# Tuning an antibody against a winged helix protein

A proline sits in a loop just past one of the target's helices, with side chains from all three heavy-chain binding loops gathered around it. The target is a winged helix DNA-binding domain-containing protein from Pseudomonadota, and the binder is an antibody Fv. All structures and outcomes here are model predictions, not experimental measurements.

Target sequence: MNLHFDEMISAPCRLGILATLVPGIPVSFTEMKTATSLSDGNLHVQTRKLADVGYIRIDKVKRGRRSVTEFQITELGLDRLKLYVMKLKQVLDGATGETRPAGGSRPRDDSAVWA

Starting antibody: VH: QVQLVQSGAEVKKPGSSVKVSCKASGGSIEFNPIGWVRQAPGQGLEWVGSVFPLFGVINYARKFQGRVTITADKSSNIAYMELTSLRFEDTAVYYCARKERVSDSGGGKAVSLYMAVWGQGTTVTVSS VL: QSALTQPPSASGSPGQSVTISCTGTYNDVRYFDYISWYQQHAGKVPKLMIFEVSKRLSGVPDRFSGSKSGNTASLTVSGLQAEDEADYYCSSHLGNPDPEVFGGGTKLTVL

Predicted structure:
């Protein structure tokens, strides 16, 4: 088992940002602040870091008469988050000493892709 | 293939509540949003809300905010939608749908999730 | 209120082409990069047909095609057949003010 975890995702604030975006629905800057309880400056820095590695998109869009900043998770970001969660689950399964269920198909933990 | 089976039809009085279940088989709901859509008789489709079960991330249409509660039980593989303070105009077929990624573009493109798998619908009738 | 407007009905004769429009009230064309189309026969559940404007789901005949221009998406059904008689809904998951939105639906009649 490879215990290296994605450092971009491992930060609590960036994990929280990604979690709000997994439904595939755009979230505005104001909505993200509320969901993560981050300050304006910290949210700006953290979303920039995620965008720089291609995990999220940052777009300015019109919502009615206003221009707002919106965030969306990318396909790469979702795939990396899924990999991160699957690695955590493998650690937990190893810690409990669980064996693979009899008669089941062997999971492909390193090749798993969200539906 | 993933299949969604919903609870049976309900007849309710105004002011009461209804809770519709949506059980998945052939696959987990943990990593996919489960959306809820309703259709009043002779009317179009109307989005109610959704849940992403792994993180418990929930979104509601503004029209239903305050009256709807959407939940998921990952261990039983069941999603729920509860609607309270029922009105005559809440009479509709209520669908659950599992959103799936149908694109394989990868990379920096924003993720696209679509309601690819639908439950059979649950008819809720509000009458006195 | 739906942010996506469809004509309430459309019709054509067998073998002809019919185009169903889906027009947004927002000036953000990004909403139309994620337009999908659903088909619903009477008494049946909706079925995803088209995603990302123009991509057909596996098993959908190529006589169904999607396109967009500005704030308008279009579903074109060519070589119209009797079984194409159904309700058709456009949808976007980038809706505003709600995250998901459906158009009002178009009843397609095959004459």
């Amino acid at each position: 088992m490879n215990l290296h975890f994605d450092e971009m995702i491992s930060a609590p604030c960036r994990l929280g940002i990604l979690a709000t975006l997994v439904p595939g629905i755009p979230v505005s800057f104001t909505e993200m602040k509320t969901a993560t309880s981050l300050s304006d400056g910290n949210l700006h820095v953290q979303t920039r870091k995620l965008a720089d590695v291609g995990y999220i998109r940052i777009d300015k869009v019109k919502r009615g008469r206003r221009s707002v900043t919106e965030f969306q998770i990318t396909e790469l970001g979702l795939d990396r988050l899924k990999l991160y969660v699957m690695k955590l689950k493998q650690v937990l399964d190893g810690a409990t000493g669980e064996t693979r269920p009899a008669g089941g198909s062997r999971p492909r933990d390193d090749s798993a892709v969200w539906a | 293939q993933v299949q969604l089976v919903q609870s049976g039809a309900e007849v309710k009085k105004p002011g009461s509540s209804v809770k519709v279940s949506c059980k998945a088989s052939g696959g987990s709901i943990e990593f996919n949003p489960i959306g809820w859509v309703r259709q009043a008789p002779g009317q179009g489709l109307e989005w109610v809300g959704s849940v992403f079960p792994l993180f418990g991330v929930i979104n509601y249409a503004r029209k239903f905010q305050g009256r709807v509660t959407i939940t998921a039980d990952k261990s039983s593989n069941i999603a729920y939608m509860e609607l309270t303070s029922l009105r005559f105009e809440d009479t509709a077929v209520y669908y659950c749908a599992r959103k799936e990624r149908v694109s394989d573009s990868g990379g920096g493109k924003a993720v696209s999730l679509y309601m690819a798998v639908w439950g059979q619908g649950t008819t809720v009738t509000v009458s006195s | 209120q739906s942010a996506l407007t469809q004509p309430p009905s459309a019709s054509g004769s067998p073998g002809q082409s019919v185009t169903i429009s889906c027009t947004g009230t927002y000036n953000d064309v990004r909403y139309f990069d994620y337009i999908s189309w659903y088909q619903q026969h009477a008494g049946k559940v909706p079925k995803l047909m088209i995603f990302e404007v123009s991509k057909r789901l596996s098993g959908v005949p190529d006589r169904f095609s999607g396109s967009k221009s500005g704030n308008t998406a279009s579903l074109t059904v060519s070589g119209l057949q009797a079984e194409d008689e159904a309700d058709y809904y456009c949808s976007s998951h980038l809706g505003n003010p709600d995250p998901e939105v459906f158009g009002g639906g178009t009843k397609l009649t095959v004459l």

Numbering is sequential along each chain. Antibody residues are marked heavy or light, and all others belong to the target. The proline is Pro23. Nearby, heavy CDR-H1 and CDR-H2 rest on two helices, CDR-H3 follows the stretch from Gln72 to Asp79, and the light chain reaches Ile25, Pro26 and the strands. Each mutant is built on and compared with the reference, the best design so far.

Mutant 1. Heavy Ser103, in CDR-H3, only grazes Glu75. Would heavy Ser103Asp be expected to lose grip on the target? Result: No, the predicted grip stays about the same. The aspartate also makes little contact, which may explain why an extra negative charge is tolerated beside a glutamate.

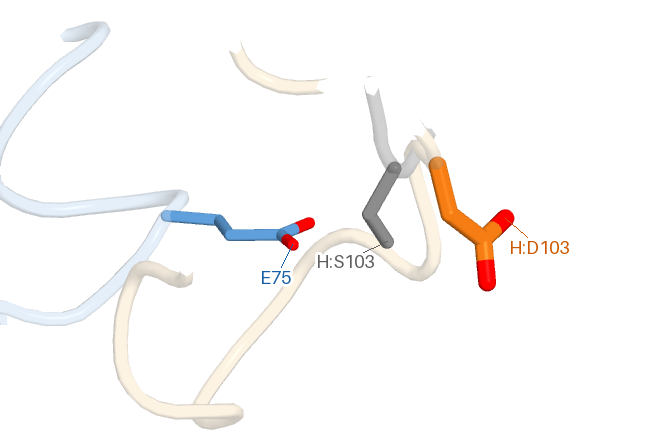
Heavy Ser103Asp beside Glu75, with the old side chain in gray, the new one in orange and target residues in blue. These views use one predicted model apiece and draw its polar contacts as dashes; only those that persist from model to model count as bonds in the text.

Mutant 2. How does heavy Ser103Arg, at that same position on the edge of Glu75, affect modelled recognition of the target? Result: Predicted recognition suffers. The arginine forms a salt bridge with Asp79, while heavy Phe31 loses Met86. That loss also occurs harmlessly in mutant 1, so the contacts leave the decline unexplained.

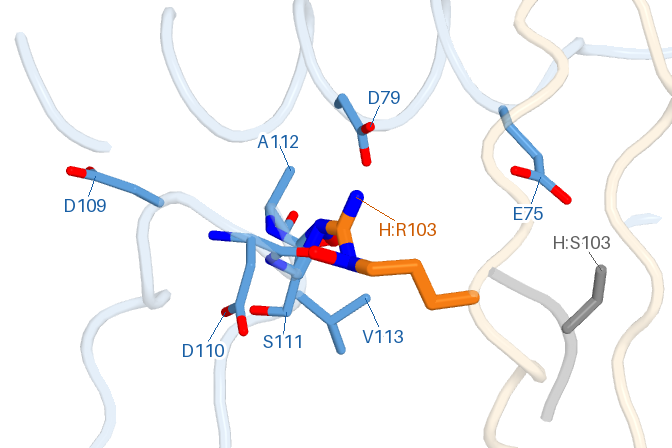
Heavy Ser103Arg with target Glu75 and Asp79.

Mutant 3. In CDR-H3, heavy Lys109 and heavy Val111 make backbone hydrogen bonds to Glu75 and Ile73 respectively, and the valine nestles against Ile73, Thr74, Glu75 and Leu78. Is predicted binding better after heavy Lys109Leu + heavy Val111Thr, or not? Result: Not. It is predicted to be far worse, and the model cannot place the antibody reliably. Threonine may be too polar for the valine's niche, or the lysine's charge may matter near this acidic surface.

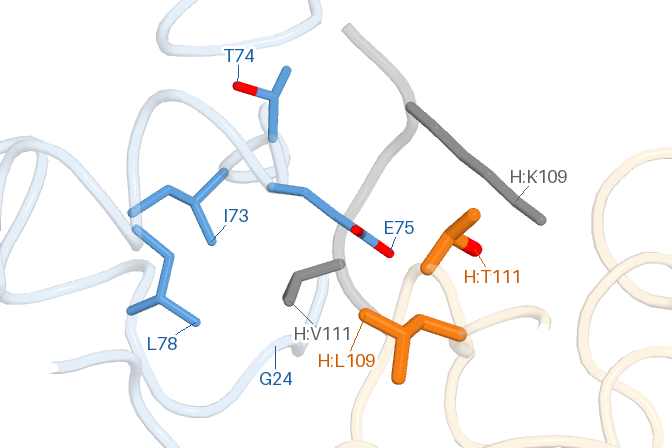
Heavy Lys109Leu + heavy Val111Thr laid onto the reference pose, near Ile73, Glu75 and Leu78.

Mutant 4. Heavy Phe31, in CDR-H1, touches Val85, Met86 and Trp114, while heavy Leu54, in CDR-H2, touches Val85. True or false: heavy Phe31Leu + heavy Leu54Phe strengthens predicted binding. Result: False; computed binding gets weaker. The pose shifts, both new residues meet Lys82, and heavy Phe55 loses Ala19. Moving the aromatic ring between loops apparently changes how the antibody sits on the helices.

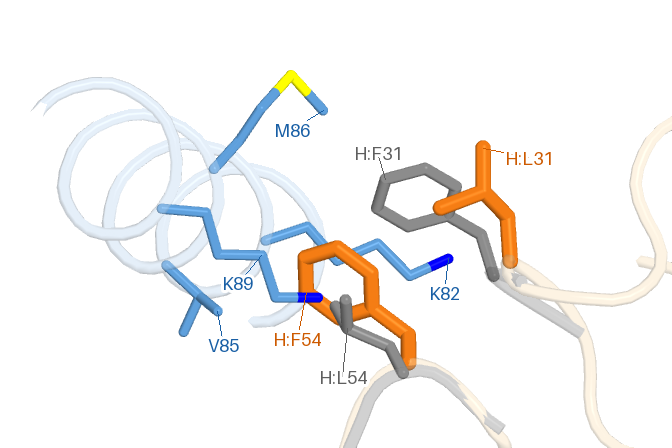
Heavy Phe31Leu + heavy Leu54Phe near Lys82 and Val85, with the old binder laid onto the new pose.

Mutant 5. Heavy Phe55, in CDR-H2, covers Ala19, Val22 and Leu81, and light Pro99, in CDR-L3, rests on Ile25. Is heavy Phe55Gln + light Pro99Ala predicted to hold on as well as before? Result: No, it is modelled to hold on far less well, with no trustworthy pose. A polar amide probably suits that greasy patch poorly, though losing the proline could contribute.

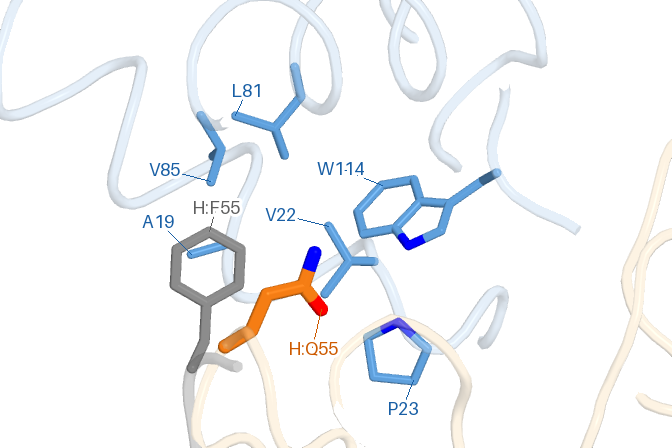
Heavy Phe55Gln laid onto the reference pose, near Ala19, Val22 and Leu81.

Mutant 6. Heavy Gly108, in CDR-H3, just brushes Arg57 and Thr74. Would heavy Gly108Tyr be expected to loosen the grip? Result: No, the predicted grip tightens. The tyrosine lies against Gly54 and Leu76. A target glycine leaves room for a flat ring, which likely buries surface that was going unused. This mutant becomes the reference.

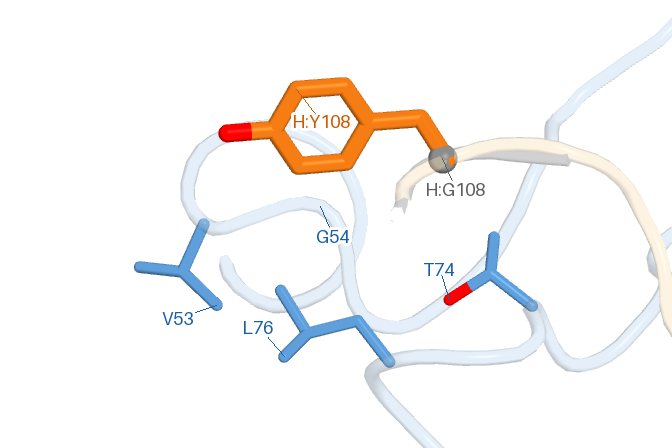
Heavy Gly108Tyr with target Gly54 and Leu76.

Mutant 7. Heavy Phe52, in CDR-H2, contacts Val22, and heavy Phe55 spans Ala19, Val22 and Leu81. Heavy Leu113, in CDR-H3, now skims Val22 through Gly24. What does heavy Phe52Leu + heavy Phe55His + heavy Leu113Arg do to modelled recognition? Result: Predicted recognition suffers badly, and no dependable pose emerges. Shrinking one side chain and making two others polar plausibly undermines this hydrophobic cluster, but their effects cannot be separated.

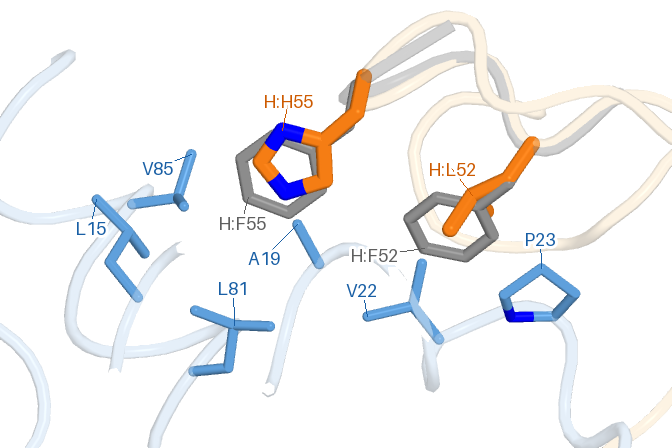
Heavy Phe52Leu + heavy Phe55His laid onto the reference pose, near Ala19, Val22 and Leu81.

Mutant 8. Heavy Phe55 sits on its hydrophobic patch, heavy Tyr108 touches Gly54 and Leu76, and light Leu94, in CDR-L3, currently has no consistent partner. Does heavy Phe55Leu + heavy Tyr108Leu + light Leu94Glu improve computed binding, or not? Result: Not. The prediction is far worse. Heavy Leu55 keeps only Ala19, heavy Leu108 keeps only Gly54, and light Glu94 scarcely reaches Arg63. Heavy Phe31 and heavy Pro33 also lose packing. The leucines seem too small to replace the rings, although the glutamate may share the blame.

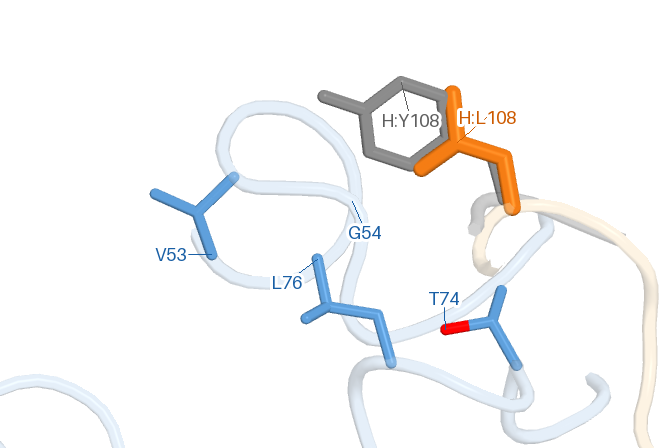
Heavy Tyr108Leu with target Gly54 and Leu76.

Mutant 9. Again heavy Phe55 starts on Ala19, Val22 and Leu81, and heavy Tyr108 on Gly54 and Leu76. True or false: heavy Phe55Tyr + heavy Tyr108Asp strengthens modelled binding. Result: False; predicted binding is much weaker, and the placement is uncertain. Either mutation could be responsible, since one brings a hydroxyl to a nonpolar patch and the other trades a packed ring for a small charge.

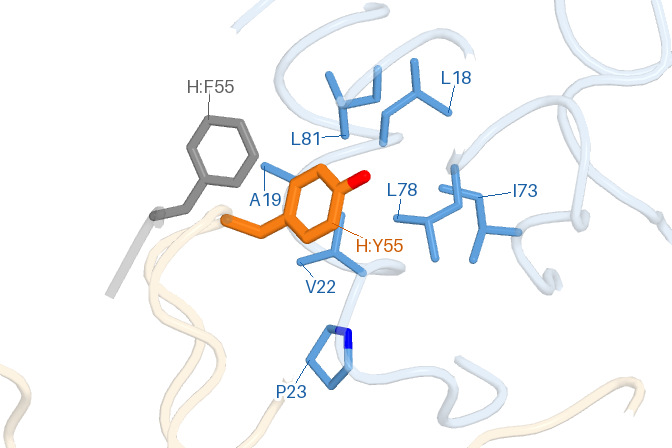
Heavy Phe55Tyr laid onto the reference pose, near Ala19, Val22 and Leu81.

Mutant 10. Heavy Phe52 touches Val22. In CDR-H3, heavy Arg101 forms salt bridges with Glu75 and Asp79 but lies near the like-charged Lys82, and heavy Asp104 makes no lasting contact. Is heavy Phe52Tyr + heavy Arg101Gln + heavy Asp104Tyr expected to hold on as well as before? Result: Yes, and the prediction is even better. Heavy Tyr52 adds Pro23, while heavy Gln101 makes only light contact. Heavy Tyr104 lies across Glu75 and Asp79, hydrogen bonding to the latter, and the backbone of heavy Ser105 through Gly107 bonds to Glu75. This neutral network may suit the mixed charges better than the arginine did. All three mutations enter the reference.

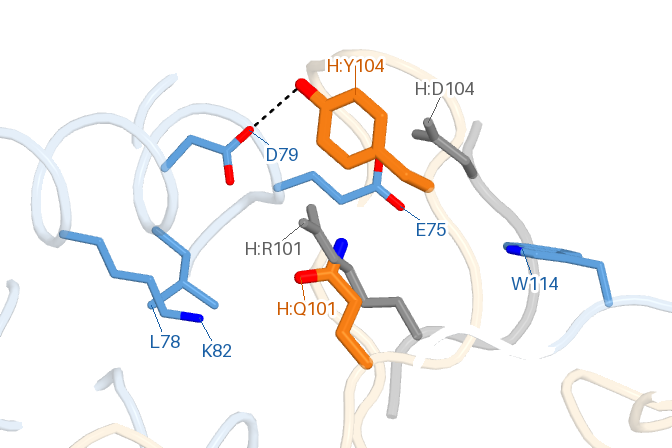
Heavy Arg101Gln + heavy Asp104Tyr with target Glu75, Asp79 and Lys82.

Mutant 11. Heavy Phe31 now leans on Lys82 and Val85. Would heavy Phe31Leu alone be expected to lose grip? Result: Yes, the predicted grip loosens. The leucine contacts Lys82 but gives up Val85, the pose shifts, and light Arg30 loses a hydrogen bond to Gln72. Together with mutant 4, this suggests that the ring helps seat the antibody on this helix.

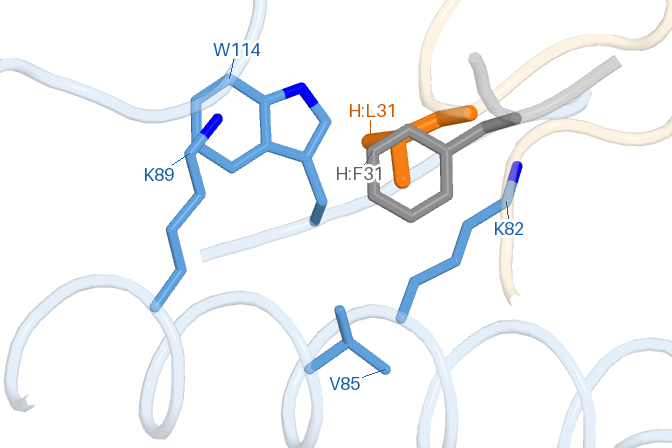
Heavy Phe31Leu with target Lys82 and Val85.

Mutant 12. With heavy Phe31 on Lys82 and Val85, and heavy Phe55 on Ala19, Val22 and Leu81, how does heavy Phe31Asp + heavy Phe55Tyr affect modelled recognition? Result: Predicted recognition drops sharply, with no convincing pose. Both mutations probably add polarity where nonpolar packing is preferred. Heavy Phe55Tyr has now appeared in two large losses, though never alone.

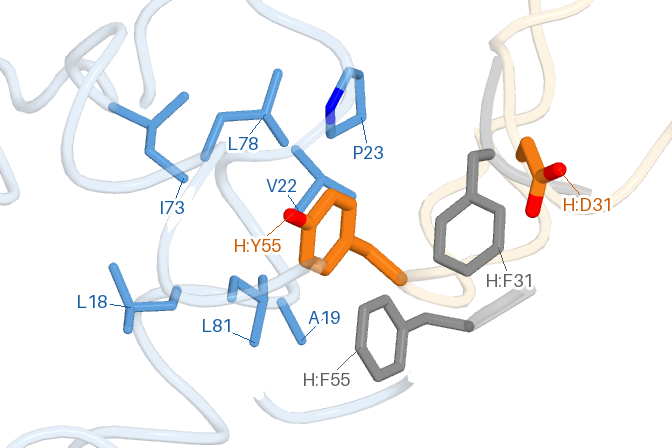
Heavy Phe31Asp + heavy Phe55Tyr laid onto the reference pose, with target Ala19, Val22 and Leu81.

Mutant 13. Heavy Asn59, in CDR-H2, touches Ile25, while light Leu57, in CDR-L2, has no regular target contact. Is predicted binding better after heavy Asn59Ser + light Leu57Ile, or not? Result: Not better; the prediction is essentially unchanged. Neither new residue engages the target steadily, and light Arg30 loses its salt bridge to Asp59. The lost contacts appear to be peripheral.

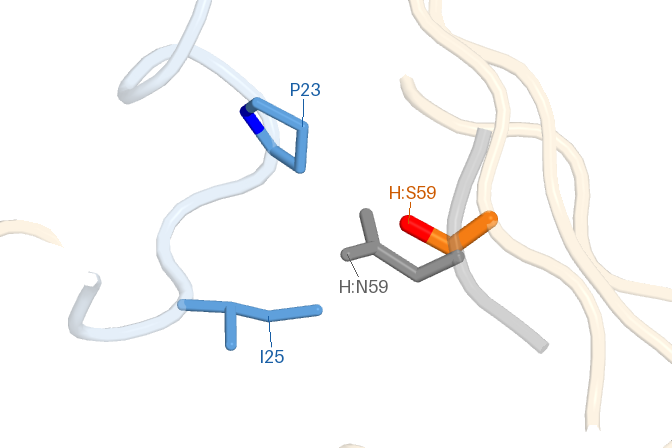
Heavy Asn59Ser with target Pro23 and Ile25.

Mutant 14. In the current reference, heavy Leu113 rests on Pro23 and light Leu94 on Pro26. True or false: heavy Leu113Tyr + light Leu94Gly strengthens computed binding. Result: True, predicted binding improves. The tyrosine keeps Pro23, and the glycine only skirts Ile25 and Pro26. The pose shifts, adding packing from heavy Lys109 to Glu75 and heavy Val111 to Gly24, while heavy Gly107 loses its bond to Glu75. Aromatic rings often pair well with proline, but the room freed by the glycine could matter too. This pair joins the reference.

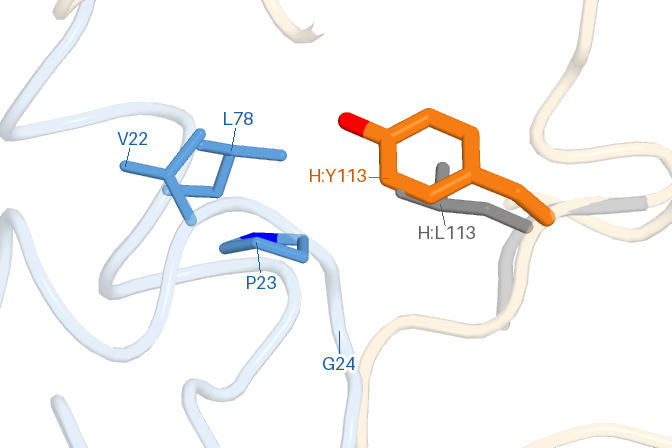
Heavy Leu113Tyr with target Val22, Pro23 and Gly24.

Mutant 15. Heavy Tyr52 contacts Val22 and Pro23. Is the reversion heavy Tyr52Phe expected to hold on as well as before? Result: Yes, about as well in the prediction. Phenylalanine keeps both contacts, so the hydroxyl seems dispensable. That points toward the two CDR-H3 mutations as the source of mutant 10's gain.

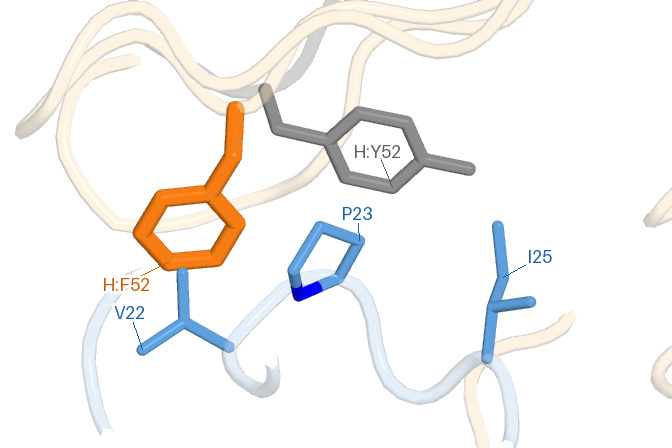
Heavy Tyr52Phe with target Val22 and Pro23.

Mutant 16. Heavy Ala110, in CDR-H3, sits against Gln72, and light Asn27, in CDR-L1, is just within reach of Gly64. Would heavy Ala110Asn + light Asn27His be expected to lose grip? Result: Yes, the modelled grip loosens. Yet the asparagine hydrogen bonds to Arg57 and Gln72, and the histidine meets Val61, Arg63 and Glu70. Light Arg30 loses its salt bridge to Glu70. The new polar contacts may not repay the cost of shedding water.

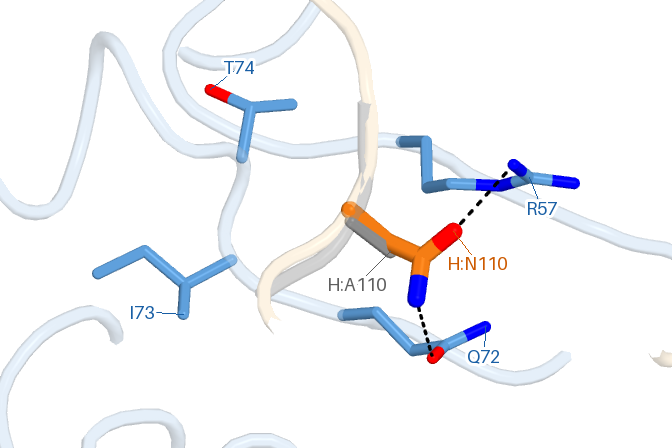
Heavy Ala110Asn with target Arg57 and Gln72.

Mutant 17. Light Asn27 again starts at the fringe of Gly64. What does light Asn27Tyr do to modelled recognition? Result: Predicted recognition looks essentially the same. The ring settles on Val61, Arg63 and Glu70, perhaps offsetting the salt bridge that light Arg30 again loses. This casts suspicion on heavy Ala110Asn in mutant 16, although histidine and tyrosine need not behave alike.

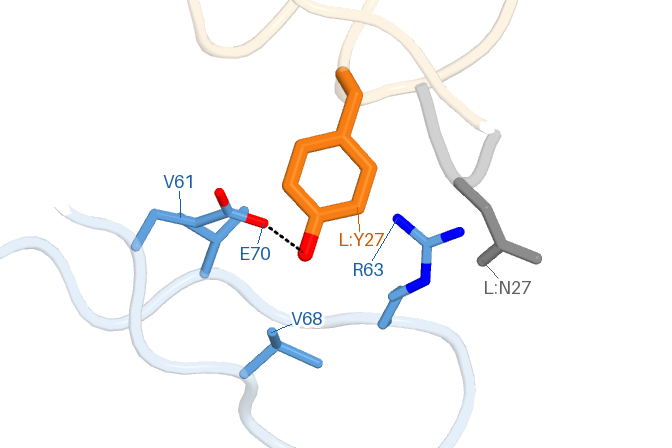
Light Asn27Tyr near Val61, Arg63 and Glu70, with the old binder laid onto the new pose.

The best design overall is mutant 14, carrying heavy Phe52Tyr + heavy Arg101Gln + heavy Asp104Tyr + heavy Gly108Tyr + heavy Leu113Tyr + light Leu94Gly. It is predicted to bind far better than the starting antibody, with a confidently modelled interface.

Final antibody: VH: QVQLVQSGAEVKKPGSSVKVSCKASGGSIEFNPIGWVRQAPGQGLEWVGSVYPLFGVINYARKFQGRVTITADKSSNIAYMELTSLRFEDTAVYYCARKEQVSYSGGYKAVSYYMAVWGQGTTVTVSS VL: QSALTQPPSASGSPGQSVTISCTGTYNDVRYFDYISWYQQHAGKVPKLMIFEVSKRLSGVPDRFSGSKSGNTASLTVSGLQAEDEADYYCSSHGGNPDPEVFGGGTKLTVL

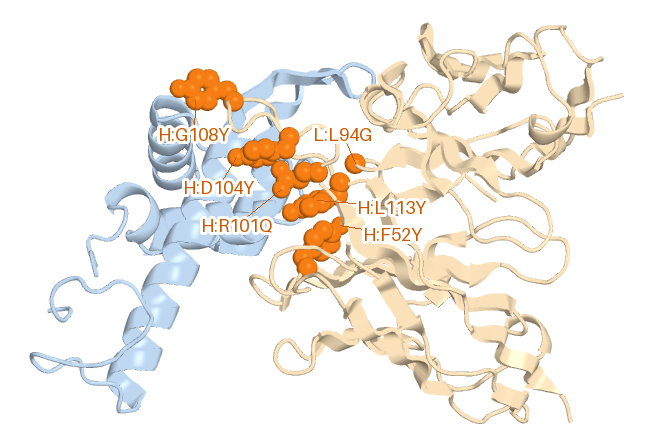
The final complex, with the target in pale blue, the binder in pale orange and side chains that differ from the start as orange spheres.

So what does this target want? The predictions favor aromatic cover over its hydrophobic surface: heavy Phe55 on Ala19, Val22 and Leu81, heavy Phe31 on the helix bearing Lys82, and either phenylalanine or tyrosine at heavy 52 beside Pro23. Every mutant replacing heavy Phe55 fares far worse, though each carries other mutations too.

Along CDR-H3, they favor keeping heavy Lys109, the small heavy Ala110 and the nonpolar heavy Val111, where the loop's backbone pairs with the target's. Heavy Tyr108 on Gly54 and Leu76 is the one gain traced to a single mutation. Heavy Tyr104 on Glu75 and Asp79 is favored in company with heavy Gln101, and heavy Tyr113 on Pro23 in company with light Gly94.

The predictions argue against shrinking the key rings, putting polar groups on the hydrophobic patch, or placing arginine at heavy 103. An added salt bridge or hydrogen bond is no guarantee of better predicted binding here, and the modelled gains come with well-placed rings on a CDR-H3 that keeps its backbone pairing with the target.